# Designing an antibody Fv against formate dehydrogenase

The target is a formate dehydrogenase from Actinomycetota, possibly a single domain of it. The site is largely helical and centres on a short loop, with aromatic and aliphatic side chains flanked by polar and charged ones.

Target sequence: MITERLVAMANQIALGVPDRRHVSEQVAVHLRSFWAPSMIDELAAYAPAHEGELQPEVLAALAVLRPQEVSHG

Starting design: VH: QVQLVQSGAEVKKPGASVKVSCKASGYTDKNLQANWMRQAPGQGLEWMGWIVEFGNPETYADKFQGRVTFTLDTSISTAYMELSRLRSDDTAVYYCARPLDTDGVTIILAIWGQGTLVTVSS VL: DVVMTQSPLSLPVTLGQPASISCRSSQSLQDSTGDNYLHWYLQKPGQSPQLLIYEASNRLSGVPDRFSGSGSGTDFTLKISRVEAEDVGVYYCMQNYDVPFTFGQGTKLEIK

This is the structural model for those sequences.
Amino acid sequence: MITERLVAMANQIALGVPDRRHVSEQVAVHLRSFWAPSMIDELAAYAPAHEGELQPEVLAALAVLRPQEVSHG
Amino acid sequence: QVQLVQSGAEVKKPGASVKVSCKASGYTDKNLQANWMRQAPGQGLEWMGWIVEFGNPETYADKFQGRVTFTLDTSISTAYMELSRLRSDDTAVYYCARPLDTDGVTIILAIWGQGTLVTVSS
Amino acid sequence: DVVMTQSPLSLPVTLGQPASISCRSSQSLQDSTGDNYLHWYLQKPGQSPQLLIYEASNRLSGVPDRFSGSGSGTDFTLKISRVEAEDVGVYYCMQNYDVPFTFGQGTKLEIK
Repeated sequence: MITERLVAMANQIALGVPDRRHVSEQVAVHLRSFWAPSMIDELAAYAPAHEGELQPEVLAALAVLRPQEVSHG
Repeated sequence: QVQLVQSGAEVKKPGASVKVSCKASGYTDKNLQANWMRQAPGQGLEWMGWIVEFGNPETYADKFQGRVTFTLDTSISTAYMELSRLRSDDTAVYYCARPLDTDGVTIILAIWGQGTLVTVSS
Repeated sequence: DVVMTQSPLSLPVTLGQPASISCRSSQSLQDSTGDNYLHWYLQKPGQSPQLLIYEASNRLSGVPDRFSGSGSGTDFTLKISRVEAEDVGVYYCMQNYDVPFTFGQGTKLEIK
């Protein structure tokens, strides 16, 4: 329930960025500035299995804010 | 340099409403936003919630839900907090604050207004 | 809600002596990248709170280097290596890991 709200709001932020050349950067700035870190953690944990539900620029922003490491290397 | 300037002190009767303004000067970012806190006389700080131009997932702390409304007027770079159905225990200094963004780092609640004393008495 | 517990609540200190303030949270303030969302503020008499330390250990520009922060997860400490008269006021820890953002009760530092 809360995750669905996070997805919808993140997509709305991306769609609302006026400068389409810098959408992913603006989304990352917005989330870093205004979202609680727990909400970013929740969305970042959700995104890998549900990429089709998120705007590409949201996925790019999450990769910057919460880089994944592959521990088996 | 960003400064937050709040409206002046107010005296209200129980049951009334109060609207506190918080004007950002020196602001160069189009994204207006505010966090609101209060501090009862001799007491600690309490976060009331936050507002940003395009919204955030949770705006009001549960304690204030239904009595507080945050609004923005981007044309004059001003945020507002309105608290309704005032009680004597709403007597407090009300603060607005915002993050400072520098070199890709967001420093939460770095910039504070001077505070607005709201006194609720019969 | 995340409960923030400070100790001591009253801290009388002799000028030039060190001071230490503890802050404990009811849950971890650490995000998935390892950052700790714990911040320290000083409210001098009659003033708005001012940020000293952000994300547990980072001094805000302009804050004297006698202030330092440490800790992670649920246990955090603010230290002042040598207390000066201008350090008088109430110190608050605050978390913004989860909403609602919450403050500790405050530690009143006084010169004795």

Numbering runs sequentially along each chain. Antibody residues are marked VH or VL, and unmarked residues belong to the target. Every structure and every effect on binding is computed, not measured. Each mutant is built from, and compared with, the best design so far, called the incumbent.

1. This mutant combines VH G55L and VL D31Y. The glycine grazes M9 and H30, while the aspartate forms a salt bridge with R66 and lies near the like-charged D41. Predicted affinity is lower, and the starting design stays. No reliable binding pose emerges, so the cost of added bulk cannot be separated from that of lost charge.

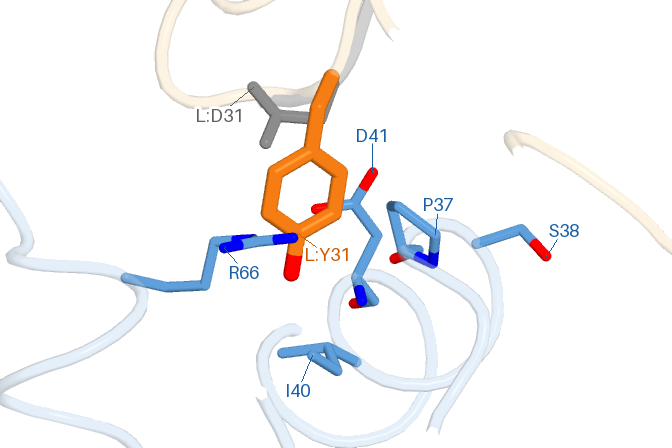
VL D31Y is overlaid on the earlier pose near D41 and R66, with the old side chain gray, the new one orange and target residues blue. Dashes in these pictures mark polar contacts in a single prediction; the description keeps to bonds found in a majority of the models.

2. VH P57V replaces a CDR-H2 proline resting against L6, M9, W35 and M39, and VL V99I enlarges a valine that also meets M39. The pair lowers predicted affinity and is dropped. The mutant cannot be placed with confidence, but the result suggests that keeping both positions nonpolar is not enough.

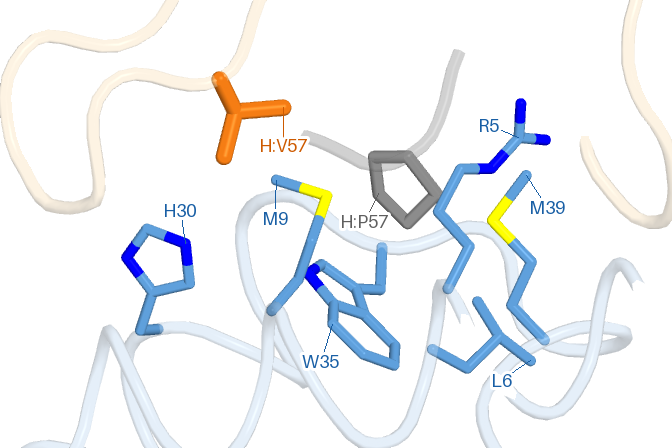
VH P57V is overlaid on the earlier pose beside L6, M9, W35 and M39.

3. VH P57G, VL D31K and VL Y37Q alter the same proline, the partner of R66 and a tyrosine lying against P37. Predicted affinity is far lower, so the incumbent stands. There is no dependable pose to inspect, though a looser CDR-H2, repulsion from R66 and loss of ring packing are all plausible costs.

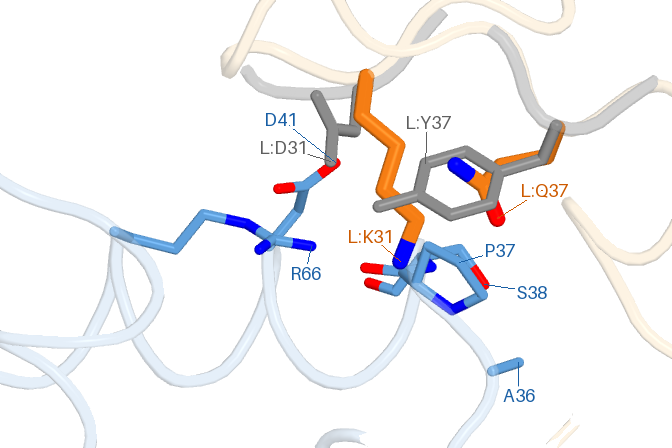
VL D31K and VL Y37Q are overlaid on the earlier pose near P37, D41 and R66.

4. VH Q33N shortens a CDR-H1 side chain touching F34, and VH D103T replaces a CDR-H3 aspartate with no stable target contact. Predicted affinity is higher, and both swaps enter the incumbent. The asparagine still meets F34 and the threonine finds no steady partner, so the contacts do not explain the gain.

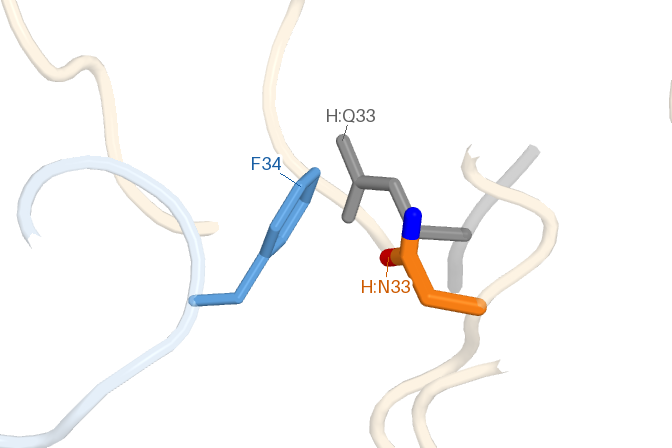
VH Q33N is shown beside F34.

5. VH T102F changes a residue with no lasting contact, while VL S32K replaces a serine hydrogen-bonded to D41 and R66. The mutant has lower predicted affinity and is set aside. The phenylalanine stays unengaged, and the lysine lies along D41 and forms a salt bridge with E69. That ion pair may not repay the loss of the serine's hydrogen bonds.

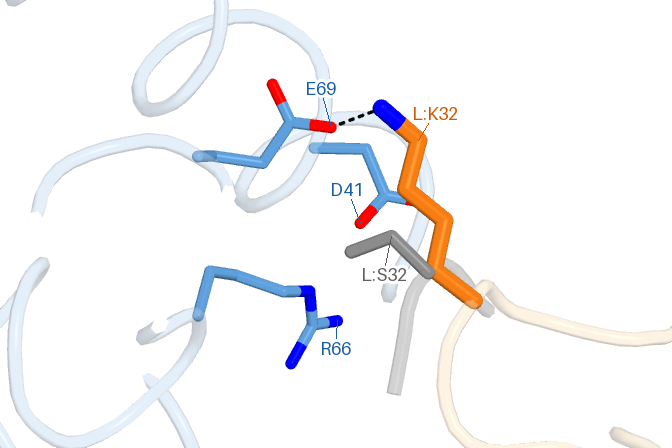
VL S32K is shown with D41, R66 and E69.

6. VH P57T, VL S32K and VL T33D come together. In the incumbent, the proline touches M9, the serine bonds to D41 and R66, and the threonine rests on R66. Predicted affinity comes out lower, and nothing is kept. The pose shifts: VH T57 meets Q12, VH W50 and VH V52 reach H30, VL K32 only brushes E69, and VL D33 has no steady partner. VL D31 loses its salt bridge and VL Y97 its hydrogen bond to D41, so the VL losses may outweigh the VH gains.

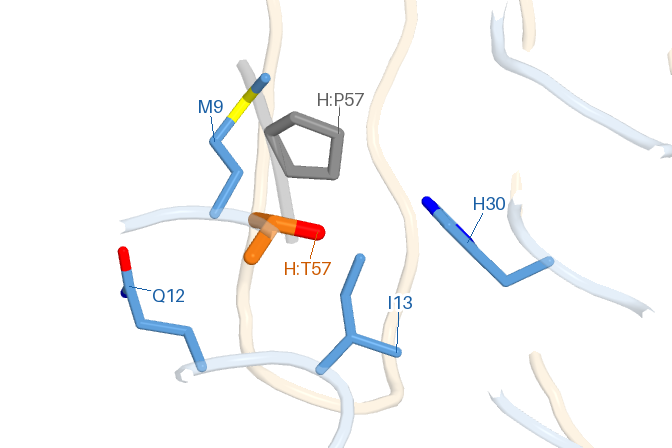
VH P57T is shown near M9, Q12, I13 and H30, with the old binder overlaid on the new pose.

7. VL Y97I and VL F101I make two CDR-L3 aromatics aliphatic. The tyrosine lies against P37 and S38 and hydrogen-bonds to S38 and D41, while the phenylalanine covers A36. The result is a much lower predicted affinity, leaving the incumbent in place. No trustworthy pose is found; possibly a branched isoleucine cannot stand in for a flat ring at one or both positions.

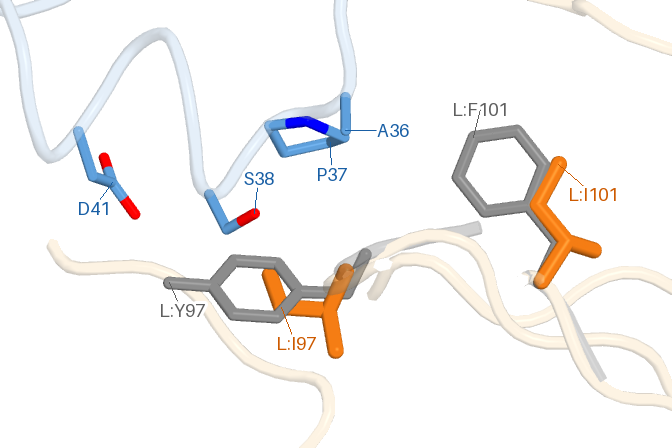
VL Y97I and VL F101I are overlaid on the earlier pose by A36, P37, S38 and D41.

8. VH I108A trims a CDR-H3 residue with no regular target contact, and VL F101Y adds a hydroxyl to the ring on A36. Predicted affinity is higher, making this the incumbent. The tyrosine keeps A36, and the alanine remains unengaged. Elsewhere VH I107 reaches P37 and VL S32 gains a backbone hydrogen bond to D41, while VH T106 leaves R32. The benefit may come indirectly, from the loops settling differently.

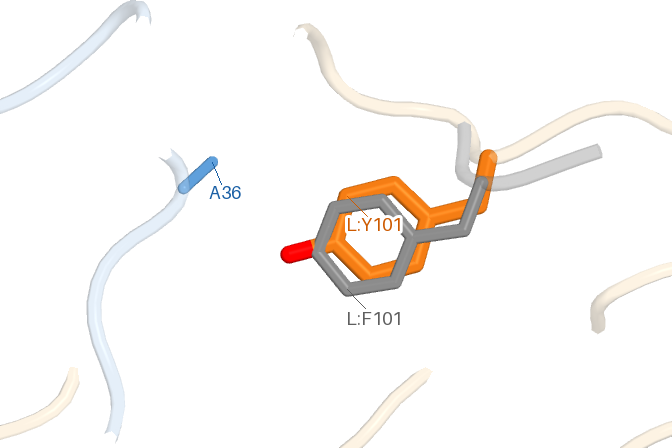
VL F101Y is shown next to A36.

9. VH T102F and VH I107K both lie in CDR-H3. The threonine now makes a backbone hydrogen bond to S33 and touches F34, and the isoleucine contacts S33 and P37. With lower predicted affinity, this mutant is discarded. The phenylalanine only skims S33, while the lysine keeps P37 and bonds to the W35 backbone. VL V99 also loses M39. A large ring probably fits less well than threonine beside S33 and F34, though the lysine may share the cost.

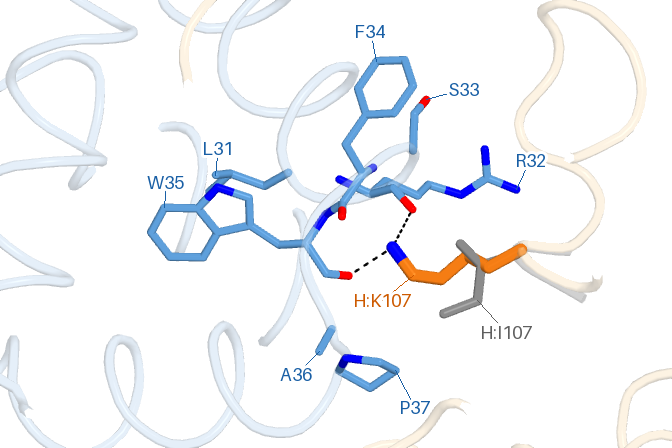
VH I107K is shown along the target segment from L31 to P37.

10. VL D31F and VL S32R replace the CDR-L1 aspartate paired with R66 and the serine bonded to D41 and R66. Predicted affinity is lower, and the incumbent holds. The phenylalanine settles on P37, I40 and D41, and the arginine on R66 and P67. VH N56 gains contacts with F34 and W35, but VH W50 leaves F34 and VH I107 leaves P37. Packing alone seems a poor substitute for polar bonds on this charged patch.

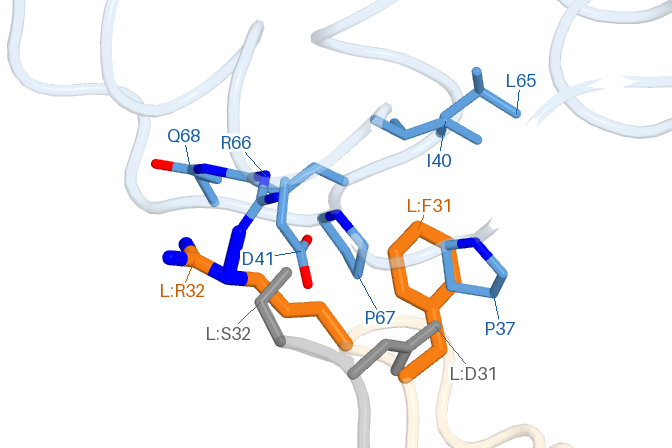
VL S32R and VL D31F are shown with P37, I40, D41, R66 and P67.

11. The swaps are VH P57F, VH T102Y and VL Y37M. The proline currently touches W35, the threonine S33 and F34, and the tyrosine P37. Predicted affinity falls far below the incumbent's, and none is retained. The phenylalanine reaches M1, M9 and M39, the methionine keeps P37, and VH F54 gains G16, V17 and H30. However, VH Y102 disengages and VL V99 loses M39. The added packing apparently cannot offset these losses.

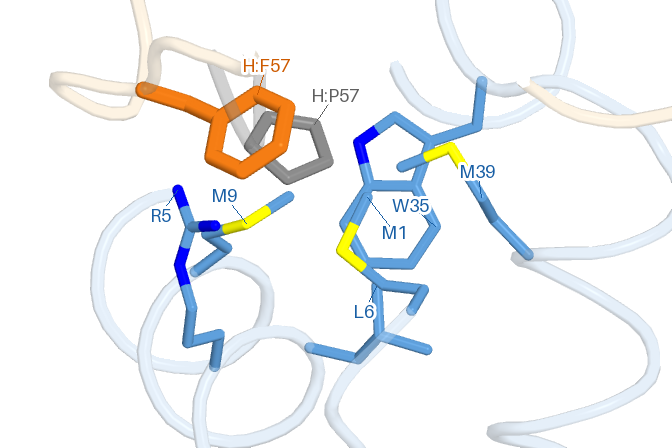
VH P57F is shown among M1, M9, W35 and M39.

12. VH G55S adds a side chain to a glycine whose backbone now bonds to H30, and VH T103N alters a residue grazing S33. Lower predicted affinity leaves the incumbent unchanged. The serine touches I13 but lacks the H30 bond, the asparagine has no stable contact, and VL V99 leaves M39. Glycine may allow a loop shape that other residues adopt less easily.

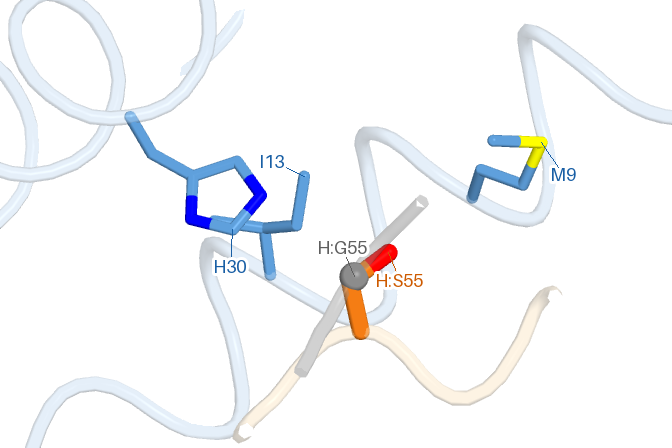
VH G55S is shown with M9, I13 and H30.

13. VH G55T changes the same H30-bonded glycine, while VL D31N neutralizes the aspartate paired with R66. Predicted affinity is again lower, and both swaps are dropped. The threonine rests on Q12 and I13 without the H30 bond, and the asparagine only brushes P37, D41 and R66. This fits a preference for glycine, although the lost salt bridge could also contribute.

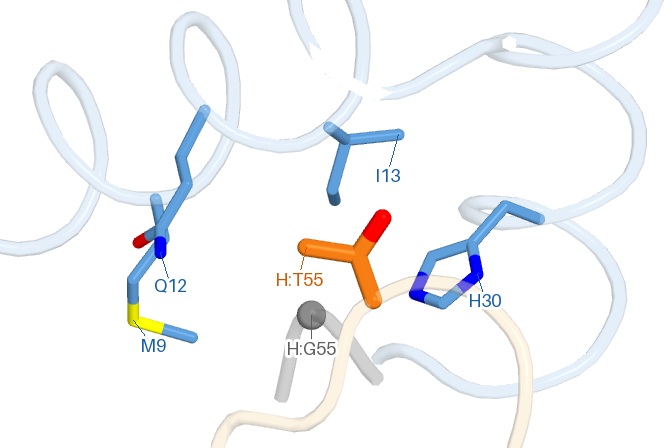
VH G55T is shown with M9, Q12, I13 and H30.

14. VH W50L, VH P57V and VL D31Q replace the tryptophan on F34 and M39, the proline on W35 and the charged partner of R66. Together they give far lower predicted affinity, so the incumbent remains. The pose is too uncertain to read, but leucine may leave unfilled the space that the broad indole occupies.

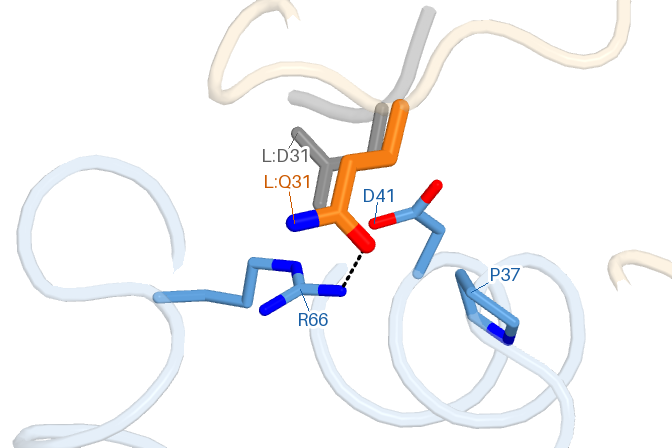
VL D31Q is shown near P37, D41 and R66.

15. VH G55S, VH I107D and VL S32N affect the glycine bonded to H30, the isoleucine on S33 and P37, and the serine bonded to D41 and R66. Predicted affinity drops steeply, and the mutant is rejected. The asparagine still bonds to D41 but not R66, the new serine merely grazes H30, and the aspartate hardly reaches R32 and P37. Among these changes, a carboxylate seems especially ill suited to the nonpolar ring of P37.

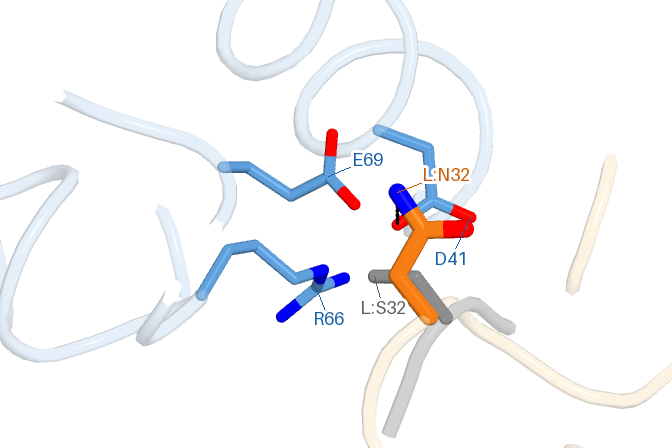
VL S32N is shown with D41, R66 and E69.

16. VH T103D restores the original aspartate at a position skimming S33, and VL Y97F removes the hydroxyl from the tyrosine bonded to D41. The predicted affinity is lower, so neither carries forward. The phenylalanine keeps the packing on P37 and S38 and the backbone bonds to S38, but loses D41. The aspartate brushes V29 and S33, and VH G104 gains a backbone bond to S33. The missing hydroxyl is a likely cost, but so is the charge that mutant 4 removed.

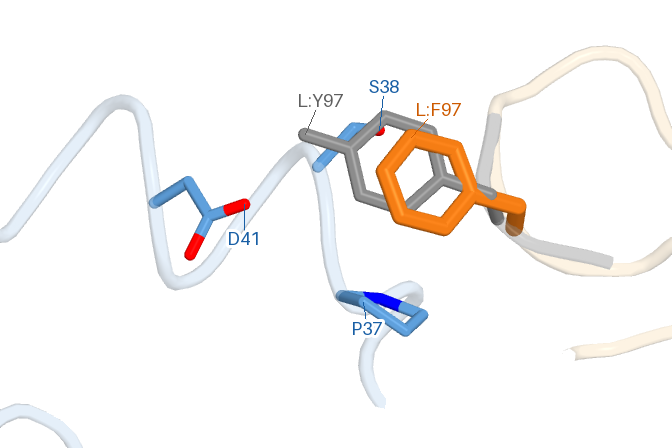
VL Y97F is shown beside P37, S38 and D41.

17. VH F54I, VH P57L and VL D31S replace a phenylalanine lightly touching I13 and H30, the proline on W35 and the aspartate paired with R66. Predicted affinity is much lower, and the incumbent stays. Without a credible pose, contacts cannot show which swap is responsible.

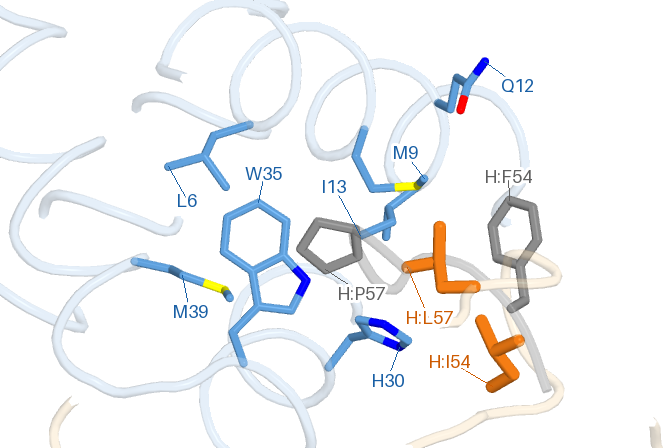
VH P57L and VH F54I are overlaid on the earlier pose near M9, I13, H30 and W35.

18. VH F54I, VH P57T and VL T33D replace the phenylalanine grazing I13 and H30, the proline on W35 and the threonine on R66. Predicted affinity is far higher, and all three swaps are kept. The pose shifts, placing VH I54 against V17 and H30 and VH T57 against M9 and I13. VH V52 gains H30, and the backbones of VH G55 and VH N56 bond to Q12. VL D33 has no steady contact, VL D31 loses its salt bridge, VH W50 leaves F34 and VH I107 leaves P37. A closer fit of CDR-H2 to the helices probably outweighs these losses. Each swap also occurs in mutant 6 or 17, so the benefit appears to depend on the combination and its background.

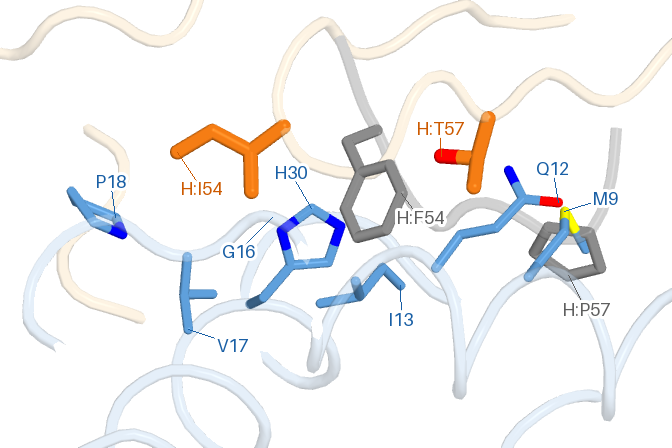
VH P57T and VH F54I are shown with M9, Q12, I13, V17 and H30, with the old binder overlaid on the new pose.

Mutant 18 is the best design overall, with a confidently modelled interface and far higher predicted affinity than the start. It carries VH Q33N, VH F54I, VH P57T, VH D103T, VH I108A, VL T33D and VL F101Y.

Final design: VH: QVQLVQSGAEVKKPGASVKVSCKASGYTDKNLNANWMRQAPGQGLEWMGWIVEIGNTETYADKFQGRVTFTLDTSISTAYMELSRLRSDDTAVYYCARPLDTTGVTIALAIWGQGTLVTVSS VL: DVVMTQSPLSLPVTLGQPASISCRSSQSLQDSDGDNYLHWYLQKPGQSPQLLIYEASNRLSGVPDRFSGSGSGTDFTLKISRVEAEDVGVYYCMQNYDVPYTFGQGTKLEIK

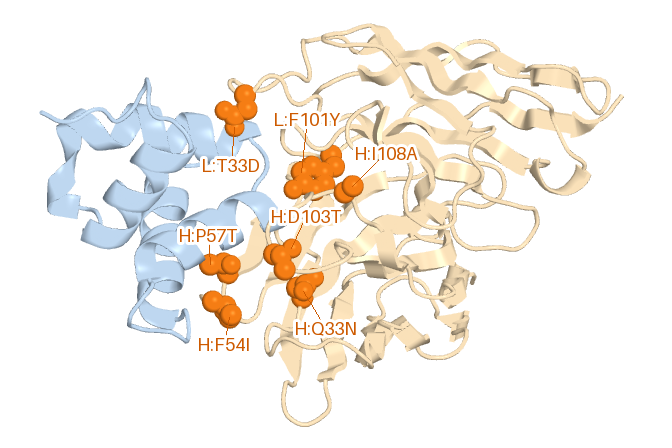
The final complex is shown with the target pale blue, the binder pale orange and the side chains that differ from the start as orange spheres.

The predictions favor a binder that encloses the target segment from S33 to D41 and fits CDR-H2 against the adjacent helices. Because no swap is tested alone, the preference at each position is an inference. F34 is surrounded by the modestly sized, uncharged VH N33, VH V52, VH P99, VH T102 and VH I107, while CDR-H3 makes backbone hydrogen bonds to S33. Aromatic rings suit the rest of the segment: VH W50 on W35 and M39, VL Y101 on A36, and VL Y37 and VL Y97 on P37. VL Y97 also bonds to S38 and D41, and VL D98 to S38.

On the helices, the favored combination is an aliphatic VH I54, a glycine at VH 55 whose backbone can reach Q12, and a small, polar VH T57. The salt bridge to R66 can be given up in this pose, although every mutant that replaces VL D31 or VL S32 has lower predicted affinity. The predictions also argue against a side chain at VH 55, a large ring at VH 102, a charge at VH 107, and loss of the aromatic rings over W35, A36 and P37.